# Minibinder mutations against a Halobacteriales winged helix-turn-helix protein

## Sequences and site

Target, a winged helix-turn-helix domain-containing protein from Halobacteriales: MDRQSAHWMKREDERILEFLEEEGLSTASLISREVFESVSMGHVRERLHMLAGAELVGSLTTDRTHWELTQAGQRYLDGDLDAENQPRPRLGRVLRND

Starting binder, 84 residues: MRKELRELRREVIRIFIRVKRENRPVSERDRREVQKLVKDREALILAREFLSRIRADMSDEEYLDLLSDFMKFLKEFLEKEKKQ

A model of the two together, with the target as the first chain:
Amino acid sequence: MDRQSAHWMKREDERILEFLEEEGLSTASLISREVFESVSMGHVRERLHMLAGAELVGSLTTDRTHWELTQAGQRYLDGDLDAENQPRPRLGRVLRND
Amino acid sequence: MRKELRELRREVIRIFIRVKRENRPVSERDRREVQKLVKDREALILAREFLSRIRADMSDEEYLDLLSDFMKFLKEFLEKEKKQ
């Protein structure tokens, strides 16, 4: 299975998406604690917002604290979606609150 | 069943967010909303147990542990249902 990543994606993004696939739902704090030894919750939160800008994850709550895969995120992990074709996220332009 | 369990999970988490924001205990209204989402008795027992552990004064670490436990129980429940 070959995934088709976008140029803006980082290695942490793959780990985050895989954890969400396995767990169904998570938070930046739980991902930082369970998936990484040295990646801060703040960095994980930044990546989650980037992934949300590309519609690969979605926030369950309006305070954007709980996250799950979208259908596109699942298709990406399955090798059925090219992430370069998703909306292009921009650091600092993704709204924190809906 | 899988759809109902996803909605149950989402509603329980929304209740936690409201409890923290409003600085109050889980209400009977919260419990009734959860009870309406799924008919499966075992799933309702799991949700009720999760709700009983929610407190407005929970530390972040306490909540993360509780959330992790709830997700594990739901995952095990879904695996059991697949085999039936």
């Amino acid at each position: 299975m070959d995934r088709q990543s976008a140029h803006w994606m980082k290695r942490e993004d793959e780990r985050i998406l895989e954890f969400l696939e396995e767990e169904g739902l998570s938070t930046a704090s739980l991902i930082s604690r369970e998936v990484f030894e040295s990646v801060s919750m703040g960095h994980v939160r930044e990546r989650l917002h980037m992934l949300a800008g590309a519609e690969l994850v979605g926030s369950l709550t309006t305070d954007r604290t709980h996250w799950e895969l979208t259908q596109a995120g699942q298709r990406y992990l399955d090798g059925d979606l090219d992430a370069e074709n998703q909306p292009r996220p921009r650091l600092g332009r993704v709204l924190r609150n809906d | 069943m899988r759809k109902e369990l996803r909605e149950l999970r989402r509603e329980v988490i929304r209740i936690f967010i409201r409890v923290k924001r409003e600085n109050r205990p889980v209400s009977e209204r919260d419990r009734r909303e959860v009870q309406k989402l799924v008919k499966d008795r075992e799933a309702l027992i799991l949700a009720r147990e999760f709700l009983s552990r929610i407190r407005a004064d929970m530390s972040d670490e306490e909540y993360l542990d509780l959330l992790s436990d709830f997700m594990k129980f739901l995952k095990e429940f879904l695996e059991k249902e697949k085999k039936q």

The site on the target comprised helical residues (Phe19, Glu21 to Glu23, Ser29, Leu30, Arg33, Glu34), loop residues (Gly24 to Thr27, Leu60, Thr61, Asp63, Thr65, His66) and Glu68 on a strand. The binder met it with helices 1 and 4.

All structures and effects on binding were computed by a predictive model, and none was measured. Each candidate was made from, and compared with, the parent sequence, meaning the best design up to that point.

## The target surface from Glu22 to Arg33

The first candidate combined R9Y and K75H. Binder Arg9, on helix 1, had rested against target Gly24 and Leu25, and Lys75, on helix 4, had formed salt bridges with target Glu22 and Glu23. The pair was predicted to impair binding, and no reliable complex emerged. A mostly neutral histidine would pair poorly with glutamates, but the effects of the two mutations could not be separated.

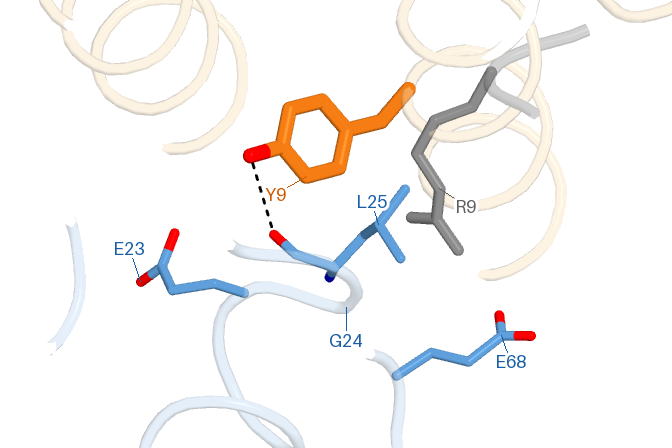
R9Y near target Glu23, Gly24, Leu25 and Glu68, with the old side chain in gray, the new one in orange and target residues in blue. These views use one predicted model apiece and draw its polar contacts as dashes; the text follows the consensus of the predictions, so the two can differ.

L64F changed a helix 4 leucine that lay against target Ser29 and Leu30. Predicted binding was impaired, and the binder's placement became uncertain. The rigid phenyl ring may have been too large for the space.

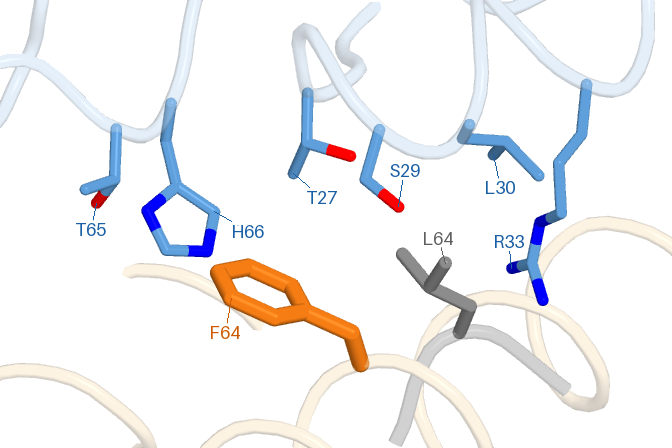
L64F beside target Ser29, Leu30, Arg33 and His66.

E61K reversed the charge of a helix 4 glutamate that formed a salt bridge with target Arg33. It was predicted to impair binding and yielded no dependable pose. Repulsion between the lysine and the arginine was a plausible cause.

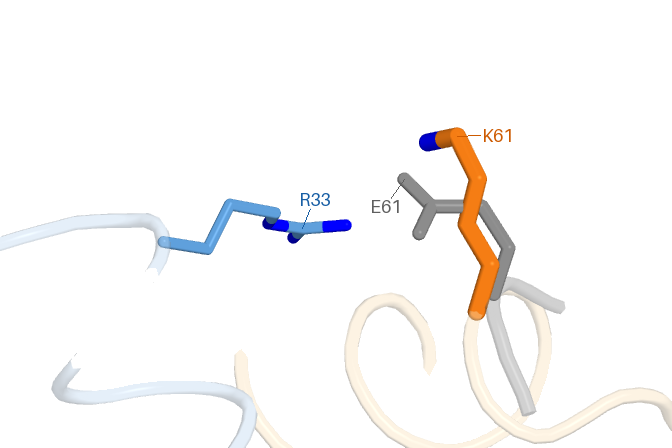
E61K, overlaid on the parent's pose, with target Arg33.

Binder Leu67, also on helix 4, touched target Leu30 and was replaced in L67F. This mutation was expected to impair binding, with the docking left unresolved. Phenylalanine is also hydrophobic, so its size or shape was the likelier problem.

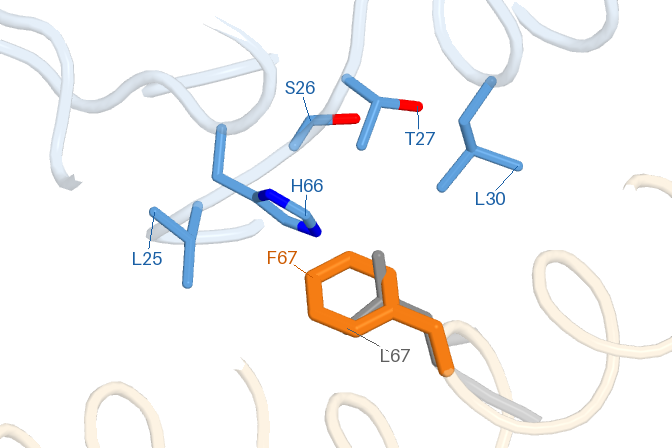
L67F among target Leu25, Ser26, Thr27, Leu30 and His66.

K75Y replaced the lysine paired with target Glu22 and Glu23. The prediction was for impaired binding, without a trustworthy pose. Like the earlier histidine, tyrosine lacks a full positive charge, which suggested that this acidic patch favored a cationic partner.

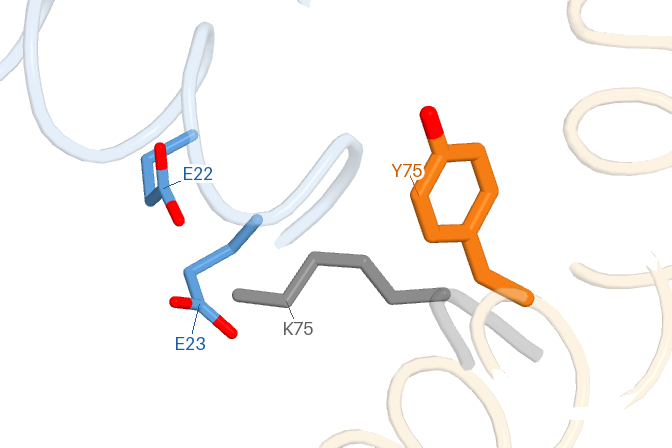
K75Y, superposed on the parent's pose, facing target Glu22 and Glu23.

L64R put arginine in place of the leucine against target Ser29 and Leu30. Modelled binding was impaired, and no clear arrangement of the chains was found. A long, charged side chain probably suited neither nonpolar Leu30 nor the nearby positive Arg33.

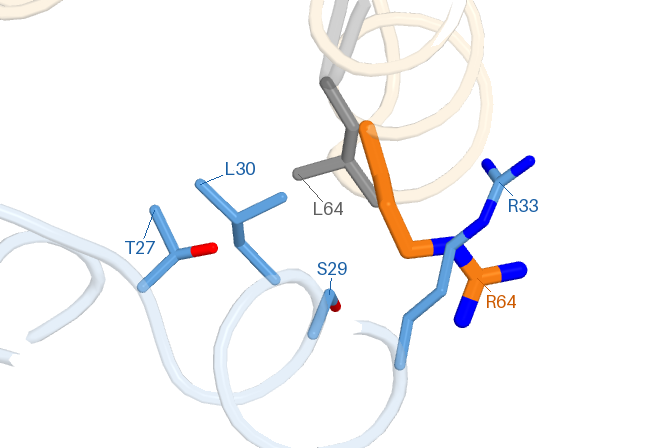
L64R with target Thr27, Ser29, Leu30 and Arg33.

## Around target His66, Leu60 and Arg33

Binder Tyr63, on helix 4, both packed against and hydrogen-bonded to target His66. Its mutation, Y63M, was predicted to impair binding and left the interface undefined. Methionine has neither the ring nor the hydroxyl, and either loss could have mattered.

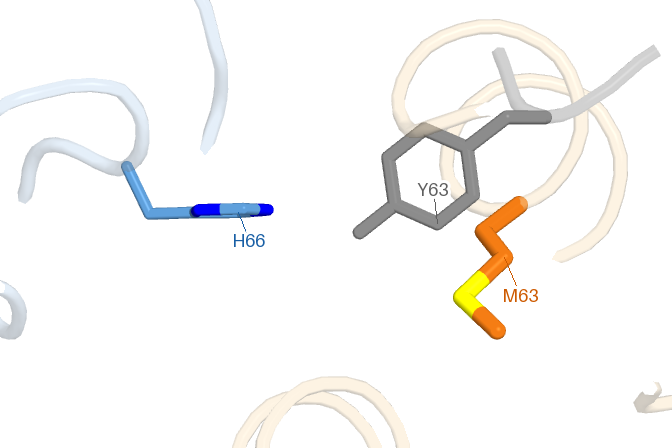
Y63M next to target His66.

I13L altered a helix 1 residue nestled among target Leu25, Leu60 and His66. Although conservative, it was computed to impair binding, and the complex could not be placed with confidence. Leucine branches farther from the backbone than isoleucine and may have crowded this hydrophobic patch.

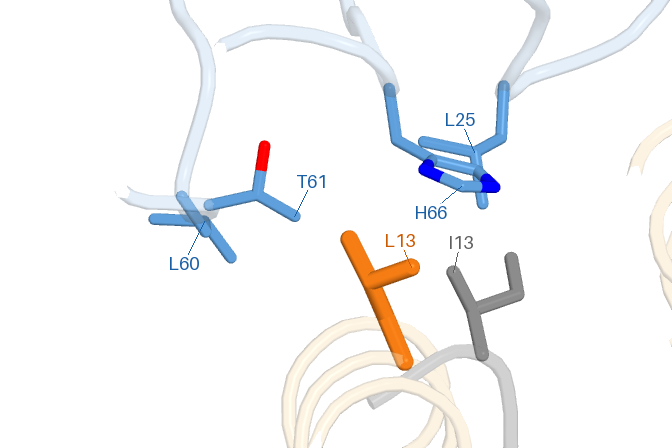
I13L among target Leu25, Leu60, Thr61 and His66.

E61Q and D65E together changed the helix 4 residues that formed salt bridges with target Arg33. This candidate was predicted to impair binding and gave no reliable pose. One mutation removed a charge and the other extended a charged side chain, and either or both could have been responsible.

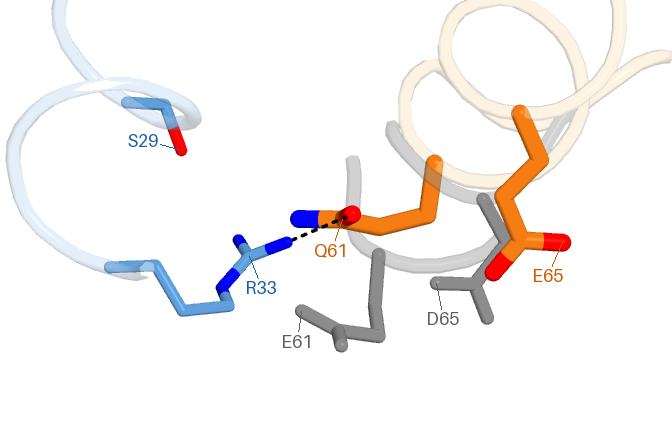
E61Q and D65E near target Ser29 and Arg33.

The next candidate paired R14E with Y63H. Binder Arg14, on helix 1, had only grazed target Leu60, while Tyr63 had engaged target His66. Impaired binding was predicted, with an uncertain binding mode. Histidine may have been too short to reproduce the tyrosine's hydrogen bond, though its share of the effect was unknown.

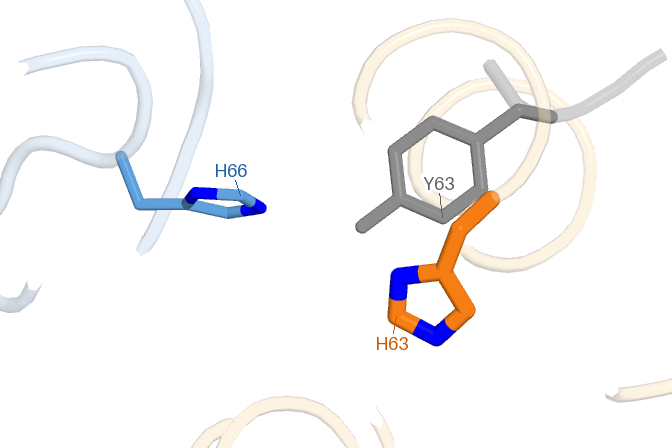
Y63H opposite target His66.

R14E was then made alone, at the arginine that brushed target Leu60. It too was predicted to impair binding, without a settled pose, so the preceding result could not be pinned on Y63H. Such a faint contact did not explain the loss, although a negative charge might be unwelcome near this acidic target.

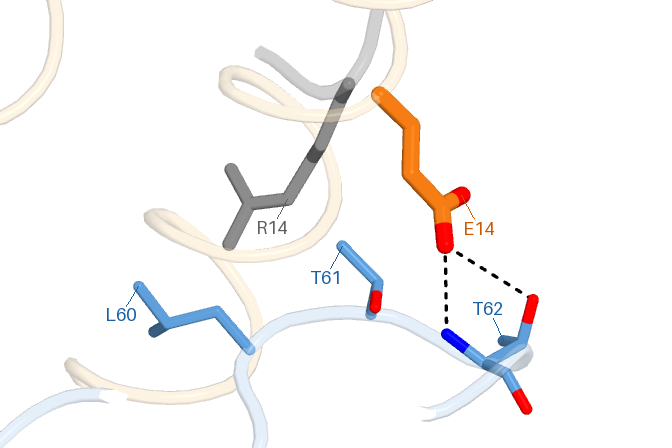
R14E near target Leu60, Thr61 and Thr62.

L64Y placed tyrosine at the leucine that contacted target Ser29 and Leu30. The model predicted impaired binding and offered no convincing complex. Phenylalanine, arginine and tyrosine are all larger than leucine, making limited room the simplest shared explanation.

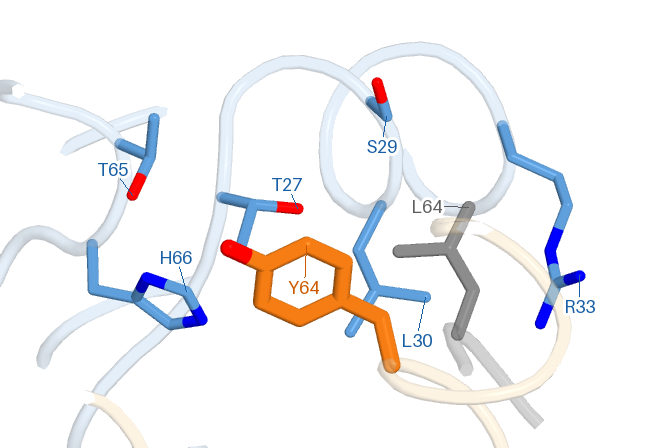
L64Y, laid over the parent's pose, with target Ser29, Leu30, Arg33 and His66.

D65N neutralized the aspartate that formed a salt bridge with target Arg33. Predicted binding was essentially unchanged, and the parent sequence was retained. Asn65 hydrogen-bonded to Arg33 instead, suggesting that a polar group of the same size could stand in for the charge.

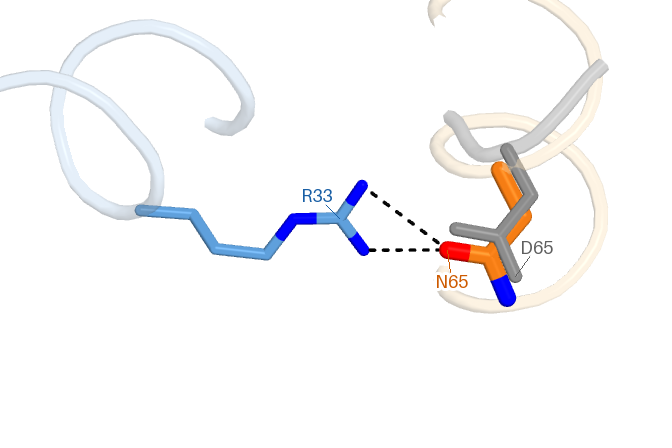
D65N facing target Arg33.

R9S and I17K were introduced together on helix 1, where Arg9 lay against target Gly24 and Leu25, and Ile17 against target Thr61 and His66. The combination was expected to impair binding, and its pose was unreliable. Serine offers little packing surface and lysine adds charge to a nonpolar contact, but neither was tested alone.

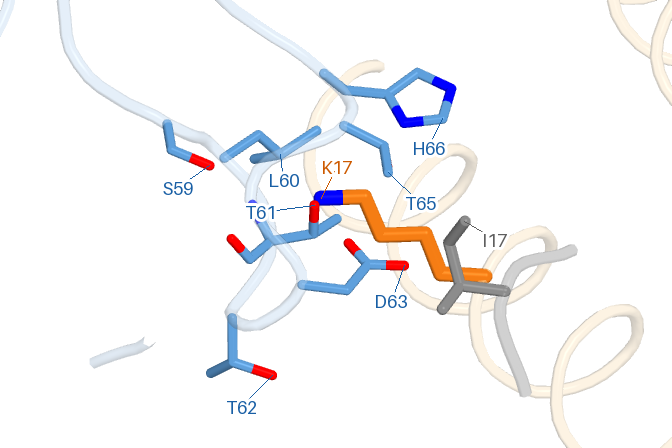
I17K, overlaid on the parent's pose, near target Leu60, Thr61, Asp63 and His66.

## Along binder helices 1 and 4

I13V shortened the isoleucine among target Leu25, Leu60 and His66 by one carbon. It was predicted to improve binding greatly and became the parent sequence. Val13 kept the same partners, while binder Arg9 gained a salt bridge with target Glu68 and binder Ser68 came against target Leu30. Set beside I13L, this suggested that a small side chain branched close to the backbone let both helices seat better.

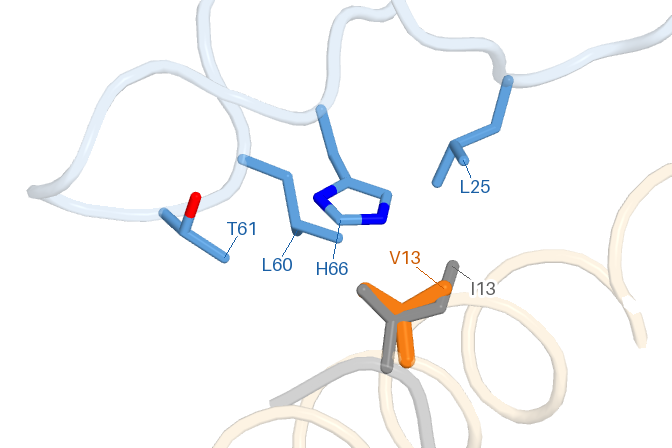
I13V among target Leu25, Leu60, Thr61 and His66.

R21K changed a helix 1 arginine that had no persistent contact with the target. It made no appreciable difference to predicted binding and was not carried forward. Lys21 was likewise unengaged, although binder Leu64 picked up a contact with target Arg33. The position appeared to lie outside the interface.

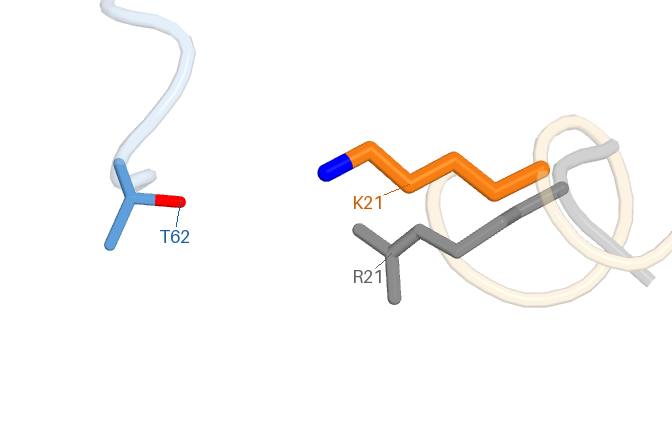
R21K with target Thr62.

R9H was combined with D60E. In the parent sequence, Arg9 lay against target Gly24 and Leu25, hydrogen-bonded to the Gly24 backbone and formed a salt bridge with target Glu68. Binder Asp60, on helix 4, had no lasting partner. The candidate was predicted to improve binding, and both mutations were kept.

His9 retained the packing, gave up the salt bridge and bonded to the backbone of Leu25 rather than Gly24. Glu60 formed a hydrogen bond with target Ser29, presumably through its longer reach. Elsewhere, binder Arg6 bonded to the target Glu21 backbone, binder Arg14 settled against target Leu60, and binder Met71 shifted from target Leu25 to Phe19. Binder Ser68 lost touch with target Leu30. The gain could not be assigned to either mutation alone.

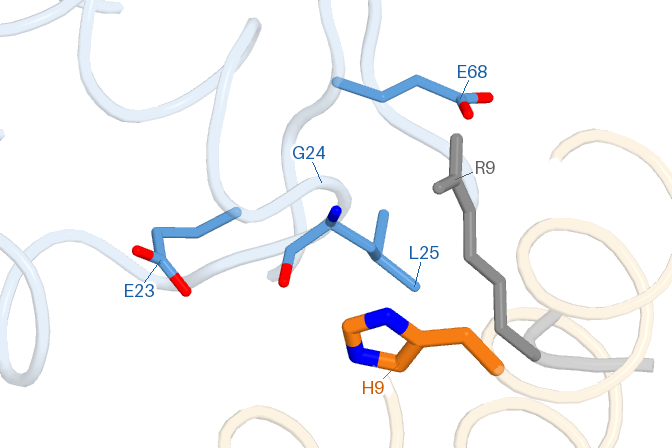
R9H with target Glu23, Gly24, Leu25 and Glu68.

H9Q replaced the new histidine, which packed against target Gly24 and Leu25 and bonded to the Leu25 backbone. A further improvement in binding was predicted, and this candidate became the parent sequence. Gln9 preserved those contacts and added a hydrogen bond to the target Glu23 backbone. New contacts also linked binder Arg6 to the target Glu22 backbone, binder Ile17 to target His66, and binder Met71 to target Ser26. A flexible amide, able to both donate and accept hydrogen bonds, probably matched the exposed backbone better than a ring did.

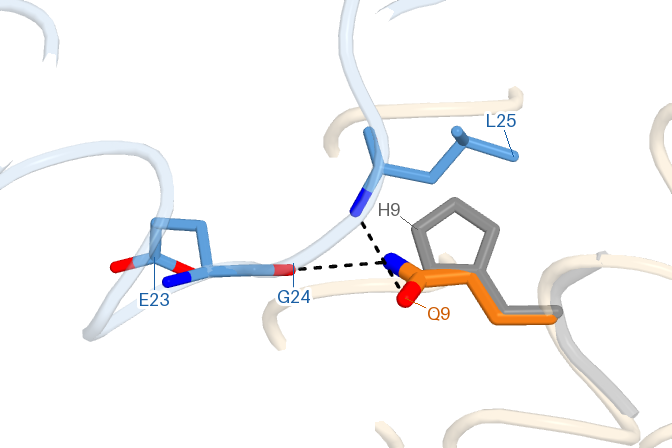
H9Q against target Glu23, Gly24 and Leu25.

L64F was revisited in this parent sequence, where Leu64 touched target Ser29 and Leu30 and its backbone hydrogen-bonded to target Arg33. The mutation was predicted to impair binding severely and was discarded. Phe64 lay against target Thr27, Leu30 and His66. Binder Glu61 regained a salt bridge with Arg33, but Gln9 lost its bond to the Leu25 backbone, Tyr63 its bond to His66, and Leu67 its contact with Leu30. The bulky ring appeared to disturb both helices, consistent with the earlier results at this position.

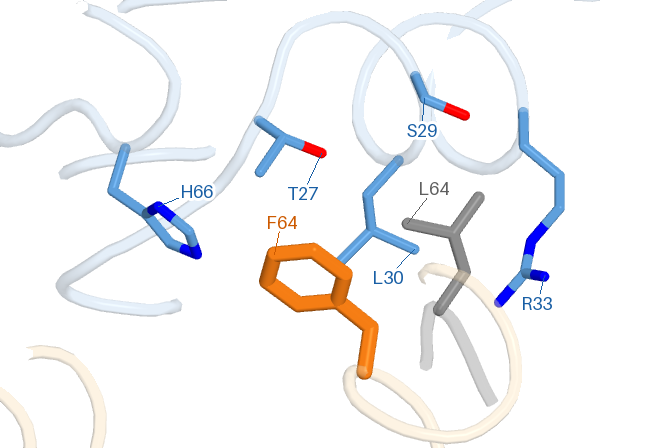
L64F among target Thr27, Ser29, Leu30, Arg33 and His66.

## The final design

The best design was the H9Q candidate, which differed from the start by R9Q, I13V and D60E. Its interface was modelled with confidence, and it was predicted to bind far better than the starting binder.

Final sequence: MRKELRELQREVVRIFIRVKRENRPVSERDRREVQKLVKDREALILAREFLSRIRADMSEEEYLDLLSDFMKFLKEFLEKEKKQ

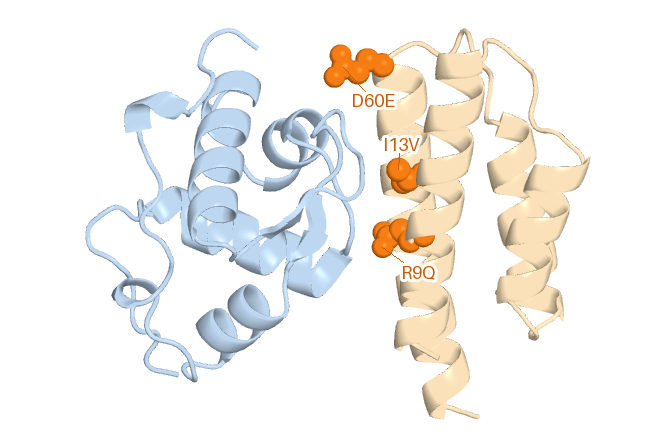
The whole final complex, with the target in pale blue, the binder in pale orange and side chains that differ from the start as orange spheres.

## What the target favored in a binder

On binder helix 1, the predictions favored a small, β-branched hydrophobic residue at position 13, against target Leu25, Leu60 and His66. Valine was clearly preferred to isoleucine, and isoleucine to leucine. At position 9 they favored glutamine, which bonded to the backbone of target Glu23 and Leu25. Binder Arg6 also bonded to the target backbone, Arg10 paired with target Glu68, Arg14 lay on target Leu60, and Ile17 covered target Thr61 and His66.

On helix 4, the predictions favored leucines at positions 64 and 67 against target Leu30, tyrosine at 63 against target His66, and lysine at 75 beside target Glu22 and Glu23. Binder Met71 added packing around target Phe19 but was never varied. Position 65 accepted aspartate or asparagine opposite target Arg33. Glutamate at 60 reached target Ser29, although its own contribution was not isolated.

The predictions argued against larger side chains at binder positions 64 and 67, leucine at 13, methionine at 63, an aromatic residue in place of Lys75, and charge reversal at 14 or 61. Overall, they favored compact hydrophobic side chains at the center of the site, bordered by polar groups matched to the target's backbone and charges.